The target is the Rho-binding antiterminator of a Chitinophagaceae bacterium. Its site is a surface made mostly of strands, with a short loop, where charged side chains lie among hydrophobic ones.

Target sequence: METNQTEKYVPINCDFYDELEALATIGKRVNVIYQEGGSQVETAGVVRDLYAHDGIEYMKLDTGVIFRLDKLVQIDGKIPPNVC

The starting binder is an antibody Fv: VH: QVQLQQSDAELVKPGASVKISCKASGYTFTDNAIHWVKQKPEQGLEWIGYINLLNGDTKYNEKFKGKATLTADKSSSTAYMQLNSLTSEDSAVYFCKMFELEYWGQGTTLTVSS VL: DIVMTQSQKFMSTSLGNRVSVTCKASQNVGKSVAWFQQKPGQSPKTLIYSASRRQSGVPDRFTGSGSGTDFTLTINNVQSEDLAEYFCQQDLFYPFTFGGGTKLEIK

In silico complex, binder last:
């Protein structure tokens, strides 16, 4: 069912986004935990890209895994700070 | 070096199910996503989805939900794709592949014939 | 779904020439485009990823370029073994989608 006007994107902290961009620029291999479908997914890969589409920001790994940045739970043990 | 070995060609009747395997060997990576692709001469290539070999997490092209079910056996480094309720439209060559390391399996030909 | 269009279905060329295979995305896909080569009777082989990065073992006469919506695979100094079909794929948005392919003939 439509929930709270769907799963609206909540922008992540701006300084944290800049940290993620740095990881993508250097091509660092990371361990990531993100939320999907009511459960957490742990995966790993090299950060290939960060991008936005229709106001939603995404991370893409070199494995082809793509997830919304507002669903990121942890990256290399670092927990995203609250929204900026 | 990584190799992806797929199961042999299948000839099946409409309505049946088939399970295609894709075994990764060589340098085994713990968090590898195995992607599946369908190829028909007249319709080209279609991405079916992926599965993570270690934890079984999947992503599907919506077009293939209900048709394809992806599973994995971590102990054997093998991904599986089950195709259900087969019709002639499912006749194709199916490939498994890694994403950017870009190893492709040799393909598994599925023929659905009455 | 993002449509990837390869308007050139067939191309013919001679040994040593330069050819360019084009691919157009129906919306901006950044640099998230891969190119594949498929020789008759074989599995596809990845040539290029991230629009311009050459896969290990791929000869440097294969180059990729473009960003956004317009992408090009250029084959310099075409060799007889380049007889194949070439596909582009966008991998920025699910579902990942392929172009219809371009068949290259070598004369």
């Amino acid at each position: 069912m439509e929930t709270n006007q769907t799963e609206k994107y909540v922008p992540i902290n701006c300084d944290f986004y800049d940290e993620l961009e740095a990881l993508a620029t250097i091509g660092k291999r990371v361990n990531v935990i993100y939320q999907e479908g009511g459960s957490q997914v742990e995966t790993a890969g090299v950060v290939r890209d960060l991008y936005a589409h229709d106001g939603i920001e995404y991370m893409k790994l070199d494995t082809g895994v793509i997830f919304r940045l507002d669903k990121l739970v942890q990256i290399d043990g670092k927990i995203p700070p609250n929204v900026c | 070096q990584v190799q992806l070995q797929q199961s042999d060609a299948e000839l099946v009747k409409p309505g049946a199910s088939v399970k295609i395997s894709c075994k990764a060997s060589g340098y085994t990576f713990t968090d590898n996503a195995i992607h599946w692709v369908k190829q028909k001469p007249e319709q080209g290539l279609e991405w079916i989805g992926y599965i993570n070999l270690l934890n079984g997490d999947t992503k599907y092209n919506e077009k293939f939900k209900g048709k394809a079910t992806l599973t994995a056996d971590k102990s054997s480094s093998t991904a599986y794709m089950q195709l259900n309720s087969l019709t002639s439209e499912d006749s194709a060559v199916y490939f498994c592949k890694m994403f950017e390391l870009e190893y492709w399996g040799q393909g598994t030909t599925l023929t659905v014939s009455s | 779904d993002i449509v990837m269009t390869q308007s050139q279905k067939f191309m013919s060329t001679s040994l040593g020439n330069r050819v360019s295979v084009t691919c157009k995305a129906s919306q901006n896909v950044g640099k998230s485009v891969a190119w594949f080569q498929q020789k008759p009777g074989q599995s596809p082989k990845t040539l290029i990823y991230s629009a311009s990065r050459r896969q290990s073992g791929v000869p440097d006469r294969f180059t990729g370029s473009g960003s956004g919506t317009d992408f090009t695979l250029t084959i310099n100094n075409v060799q007889s073994e380049d007889l194949a079909e070439y596909f582009c794929q966008q991998d920025l948005f699910y579902p990942f989608t392929f172009g219809g392919g371009t068949k290259l003939e070598i004369k």

All structures and binding effects here are computed, and none is measured. Binder residues carry H: or L: for the heavy or light chain, and target residues have no prefix. Numbering is sequential along each chain. Each step edits the parent, the best design so far.

Step 1. What H:E100M with L:R53Y does to predicted binding is weaken it. In CDR-H3, H:E100 forms a salt bridge with R48 but sits near the like charge of D62. Methionine touches both and adds a backbone hydrogen bond to D62, at the cost of the bridge. In CDR-L2, tyrosine removes a positive charge near R48 and makes no lasting contact. The lost bridge may outweigh the relief from both repulsions.

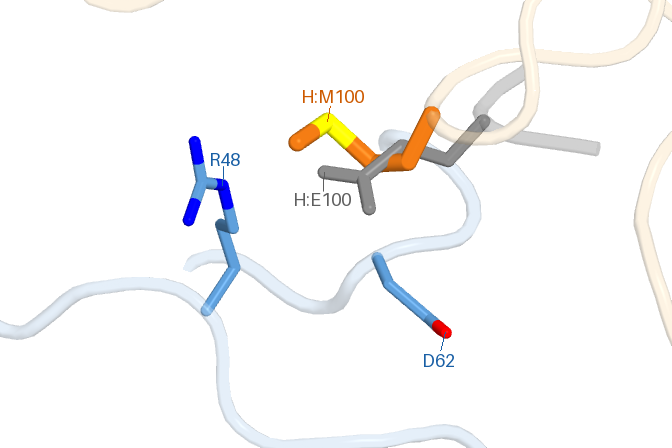
H:E100M beside R48 and D62, with the old side chain gray, the new one orange and target residues blue. Only one of the repeated predictions is pictured each time, with dashes for its possible hydrogen bonds; the description keeps to bonds found in a majority of the models.

Step 2. Logged H:F99L and L:D91W. Predicted affinity: much worse. In the parent, H:F99 lies against K60, T63 and G64, while L:D91 in CDR-L3 holds K60 by a salt bridge and a backbone hydrogen bond. The variant cannot be placed reliably. Losing the ring, the charge or both could be responsible.

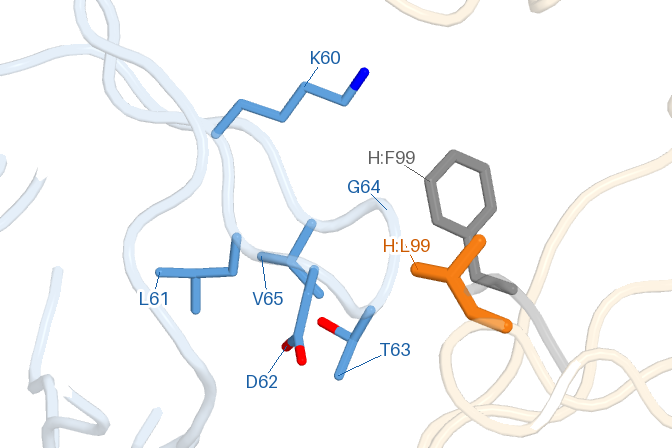
H:F99L laid onto the parent's pose, with K60 through V65.

Step 3. The H:Y50V and L:Y94F edits decrease the binder's modelled affinity. H:Y50 in CDR-H2 rests on V65, and L:Y94 packs against I66 while hydrogen bonding to the backbone of G64 and I66. The variant docks differently, with valine on I26 and phenylalanine on A22 and I26. Phenylalanine lacks the hydroxyl, which may help fix the original pose.

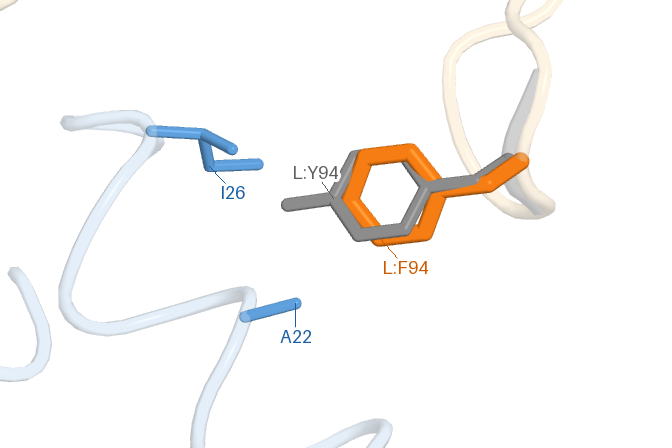
L:Y94F near A22 and I26, with the parent laid onto the new pose.

Step 4. The binder carrying H:Y50E is predicted to underperform the parent by a wide margin. No dependable pose emerges. The edit replaces the ring on V65 with a carboxylate, probably a poor partner for that hydrophobic side chain.

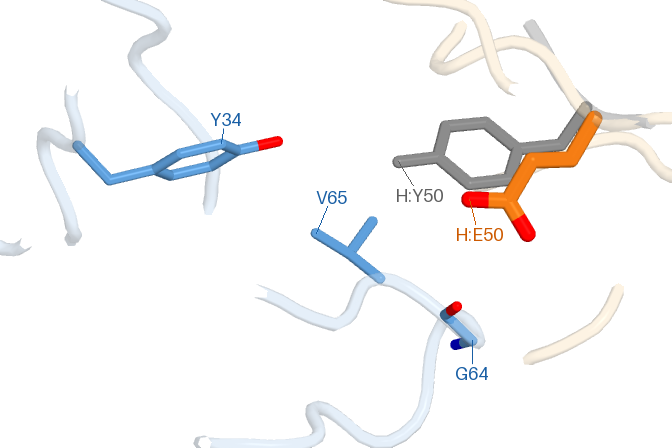
H:Y50E laid onto the parent's pose, with Y34, G64 and V65.

Step 5. L:Y94S greatly weakens predicted binding, and the binder's placement becomes uncertain. Serine keeps a hydroxyl, but is likely too short to reach the G64 and I66 backbone or to cover the I66 side chain as tyrosine does.

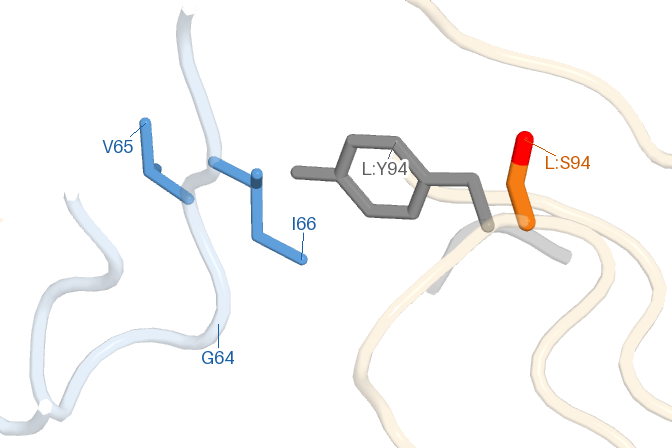
L:Y94S with G64, V65 and I66.

Step 6. Logged H:Y50N and H:D57G, both in CDR-H2. Computed affinity: worse. Asparagine gives up V65 and only grazes G64, and glycine loses the aspartate's contact with V41. H:E100 also stops packing against R48. Thinner packing is a plausible cause, though the two edits cannot be separated.

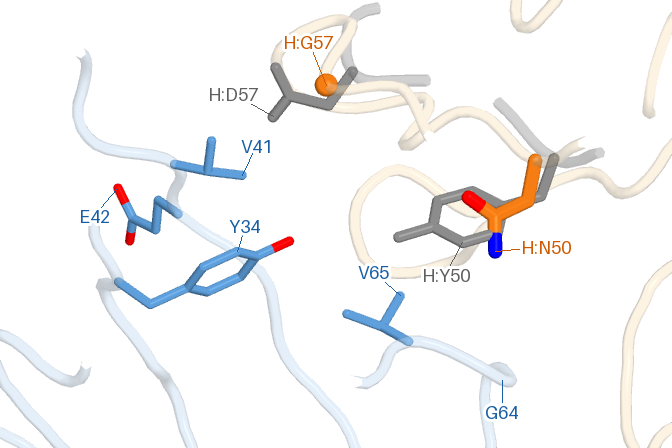
H:Y50N and H:D57G with V41, G64 and V65.

Step 7. Together, H:D57F and L:Y94L sharply decrease expected affinity. The parent's residues contact V41 and I66 respectively, but the variant has no trustworthy pose to compare. Leucine cannot make the tyrosine's hydrogen bonds, so the result fits a need for more than hydrophobic bulk there.

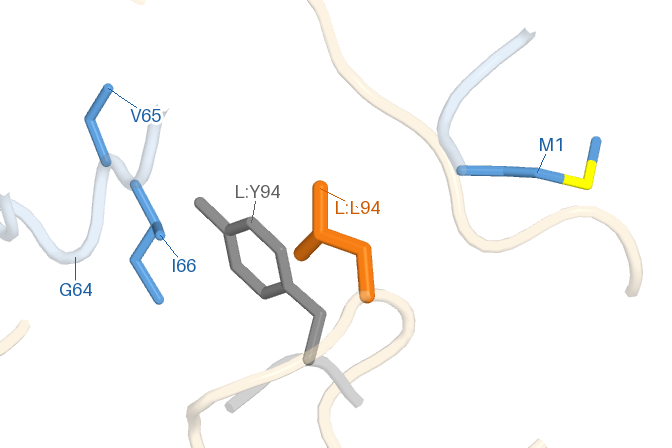
L:Y94L with G64, V65 and I66.

Step 8. With H:T58P and L:F93E, the binder outperforms the parent in predicted binding. Neither threonine nor proline at H:58 holds a target contact, and glutamate only brushes H53, where phenylalanine packed. The gains lie elsewhere: the H:D31 backbone hydrogen bonds to R29, H:N52 bonds to the E42 backbone, and H:L54 packs against E42. H:D57 leaves V41 and H:F99 leaves K60. Proline may reshape CDR-H2, but either edit could drive the gain. Both carry forward.

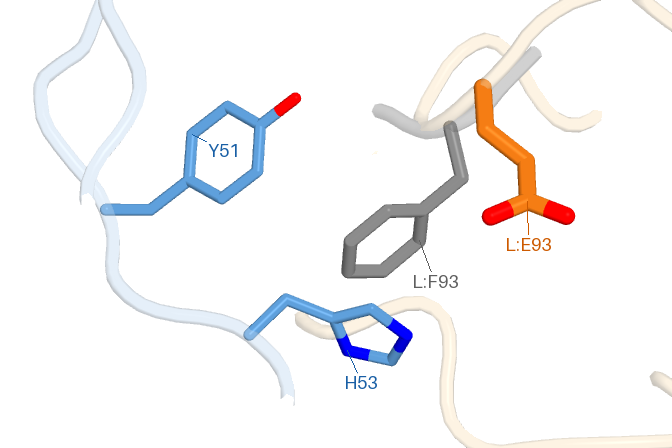
L:F93E with Y51 and H53.

Step 9. What H:N32Y with L:L92F does to modelled binding is strengthen it. In CDR-H1, the asparagine skims T63, while tyrosine reaches lightly to R29, D62 and T63. Phenylalanine keeps the leucine's backbone hydrogen bond to Y51 and its packing against Y51 and H53, and H:N52 gains a hydrogen bond to T43. An aromatic ring may suit those two target rings better, although its share is not isolated. This variant becomes the parent.

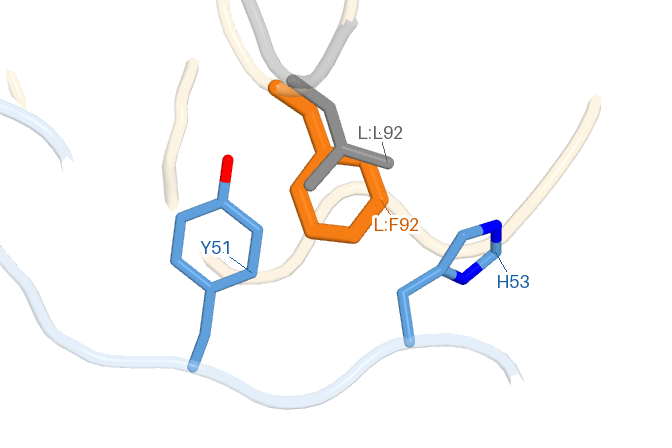
L:L92F with Y51 and H53.

Step 10. Logged H:F99S and H:E100S. Predicted affinity: worse. The phenylalanine spans D62, T63 and G64, whereas its replacement touches only T63 and bonds to its backbone. H:S100 hydrogen bonds to D62 but abandons R48, and the bond from H:N52 to T43 goes too. The new hydrogen bonds apparently do not repay the lost packing and salt bridge.

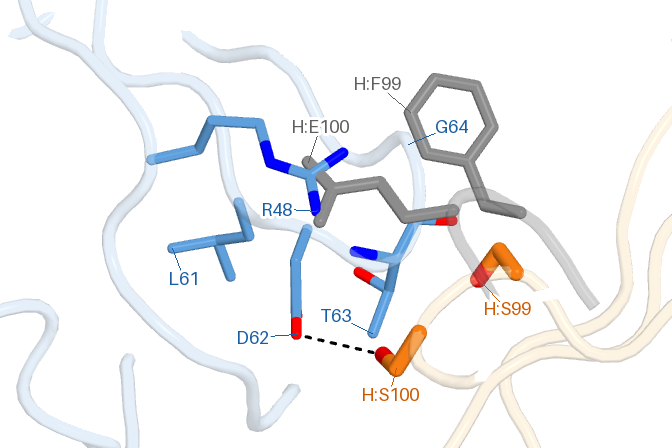
H:F99S and H:E100S with R48, D62, T63 and G64.

Step 11. Within CDR-L2, L:S50K decreases computed affinity. Serine makes only glancing contact with R48, and lysine hydrogen bonds to its backbone. Meanwhile, a salt bridge between H:D31 and R29 disappears. That loss, or the extra positive charge near R48, may cancel the benefit.

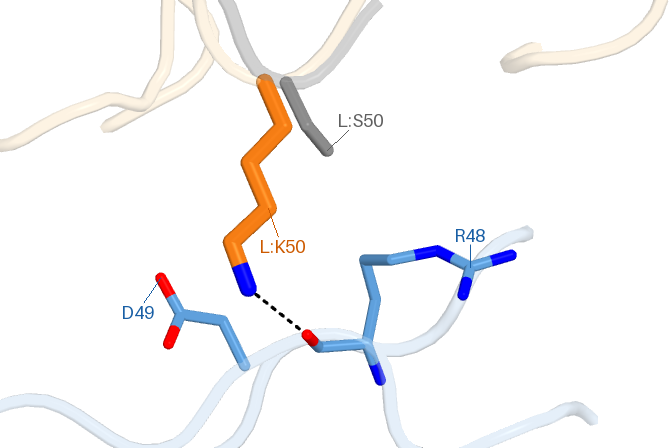
L:S50K with R48 and D49.

Step 12. The binder carrying H:N52L is predicted to bind better than the parent. This CDR-H2 position trades hydrogen bonds with T43 and the E42 backbone for packing against T43 and V65. H:D57 returns to V41, and H:F99 and L:D91 pack against K60, while H:D31 loses its hold on R29. Leucine likely covers the nonpolar surface around V65 without the cost of stripping water from an amide. The edit is kept.

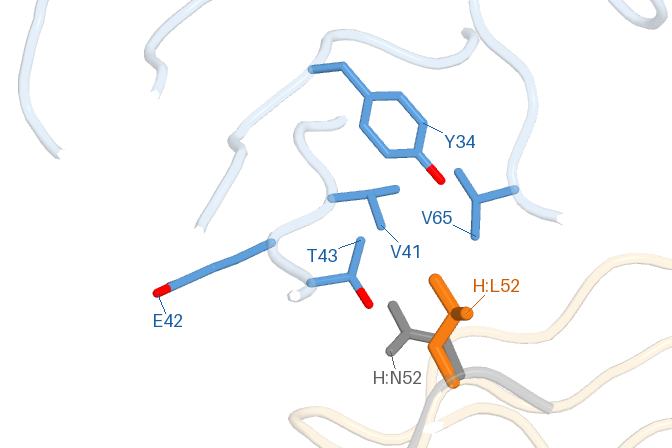
H:N52L with E42, T43 and V65.

Step 13. H:H35G with H:D57Y greatly weakens expected binding. Tyrosine keeps the V41 contact and adds packing and a hydrogen bond with E36. Glycine, however, removes the CDR-H1 histidine's bond to the T63 backbone, and CDR-H3 loses packing against K60, D62 and R48. The histidine may support this central region, but the tyrosine could also share the blame.

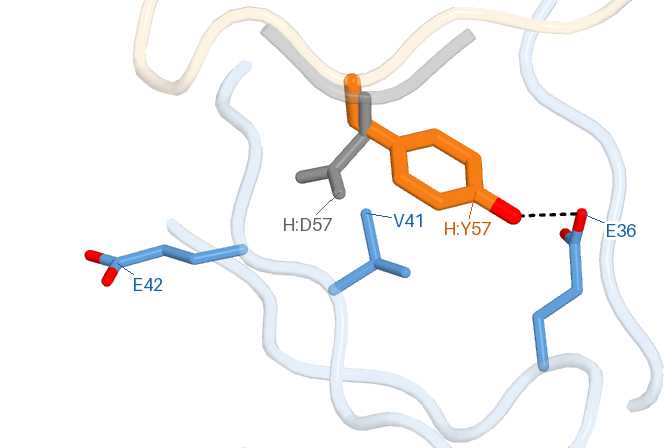
H:D57Y with E36, V41 and E42.

Step 14. Logged H:A33F and H:F99R. Modelled affinity: much worse. In the parent, H:A33 in CDR-H1 just reaches T63, and H:F99 covers K60 and D62 through G64. The variant has no reliable placement, so crowding at the target's loop or repulsion between arginine and K60 remains a guess.

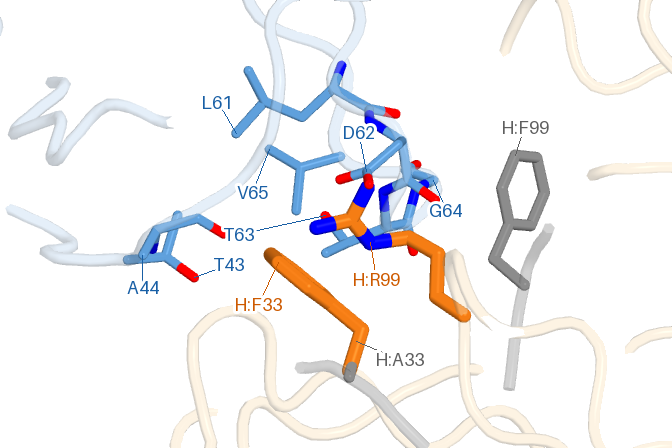
H:F99R and H:A33F laid onto the parent's pose, with D62, T63 and G64.

Step 15. The L:Y94R edit sharply decreases predicted affinity. Arginine forms a salt bridge with E36, but drops the tyrosine's bonds to G64 and I66 and its packing against I66. H:D57 also comes near the like charge of E36. A new ion pair seems a poor substitute for the tyrosine's combined contacts.

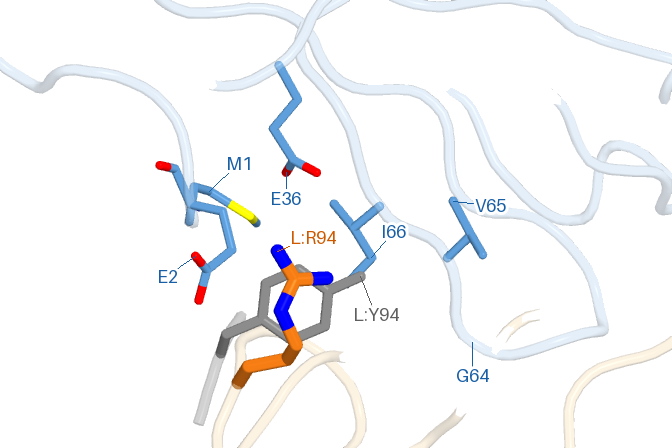
L:Y94R with E36, G64 and I66.

Step 16. With H:N55G and H:E100G, the binder falls far short of the parent in computed binding. H:55 loses a faint contact with E42, and H:100 loses the R48 salt bridge and scarcely reaches D62. CDR-H2 packing against V65, E42 and V41 also disappears. Besides removing side chains, the glycines may loosen both loops.

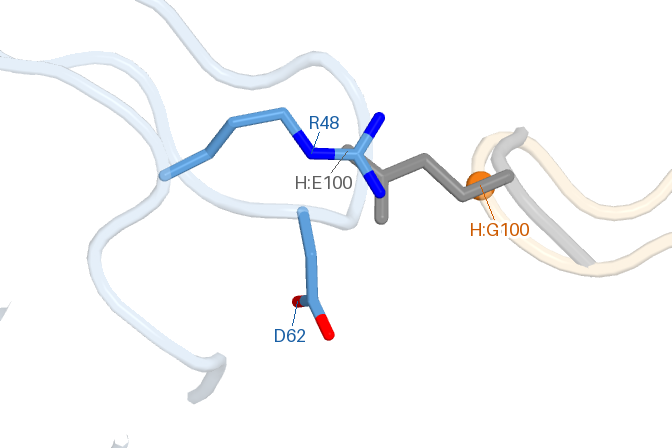
H:E100G with R48 and D62.

Step 17. What H:L52P with L:F92Y does to predicted binding is weaken it greatly. Proline contacts V41 in place of T43 and V65. Tyrosine keeps the backbone bond and packing with Y51 but loses H53. H:D57 also leaves V41, and H:F99 leaves K60. Losing the leucine's packing is a likely contributor, though neither edit is tested alone.

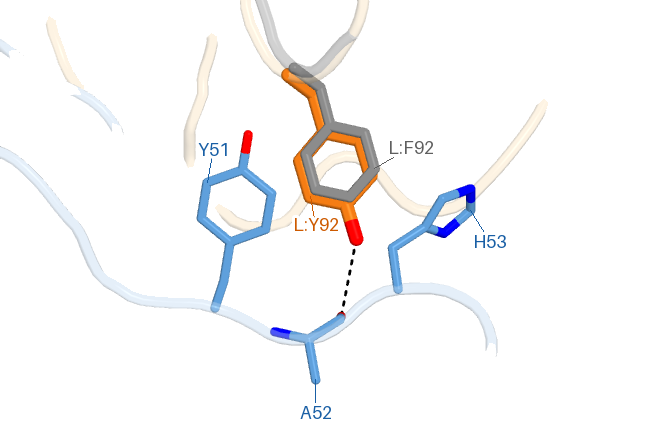
L:F92Y with Y51, A52 and H53.

The best design is the one from step 12, carrying H:N32Y, H:N52L, H:T58P, L:L92F and L:F93E. It is predicted to bind far better than the start, and its interface is modelled with confidence.

Final sequence: VH: QVQLQQSDAELVKPGASVKISCKASGYTFTDYAIHWVKQKPEQGLEWIGYILLLNGDPKYNEKFKGKATLTADKSSSTAYMQLNSLTSEDSAVYFCKMFELEYWGQGTTLTVSS VL: DIVMTQSQKFMSTSLGNRVSVTCKASQNVGKSVAWFQQKPGQSPKTLIYSASRRQSGVPDRFTGSGSGTDFTLTINNVQSEDLAEYFCQQDFEYPFTFGGGTKLEIK

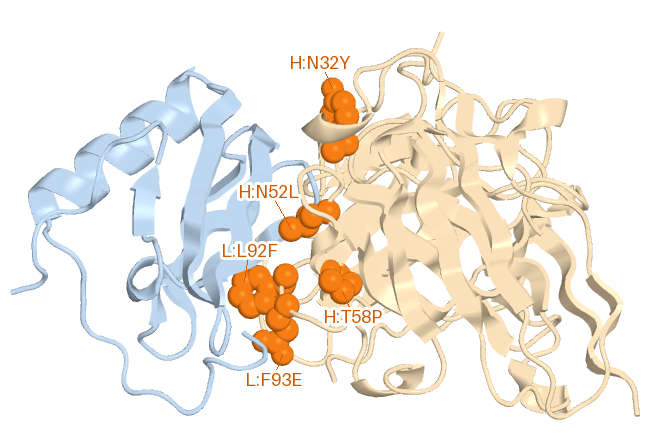
The whole final complex, with the target pale blue, the binder pale orange and side chains that differ from the start as orange spheres.

The predictions favor a binder that covers the stretch from K60 to I66 with nonpolar side chains while hydrogen bonding to its backbone. Single edits give the clearest evidence: tyrosine at L:94 for G64 and I66, tyrosine at H:50 for V65, and leucine at H:52 for T43 and V65. Paired edits support phenylalanine at H:99 over the loop, histidine at H:35 for the T63 backbone, and acids at L:91 and H:100 facing K60 and R48. Phenylalanine at L:92 against Y51 and H53 and tyrosine at H:32 against R29 are favored as a pair, as are H:P58 and L:E93. L:F96 on G64 and I66 and the H:K59 salt bridge to E36 also belong to the interface, but are untested.

The predictions argue against shrinking or charging the central aromatic residues, removing the acids that face K60 and R48, adding lysine near R48, and cutting contact residues down to glycine. In these models, a new hydrogen bond or salt bridge generally fails to make up for lost packing at the center of the site.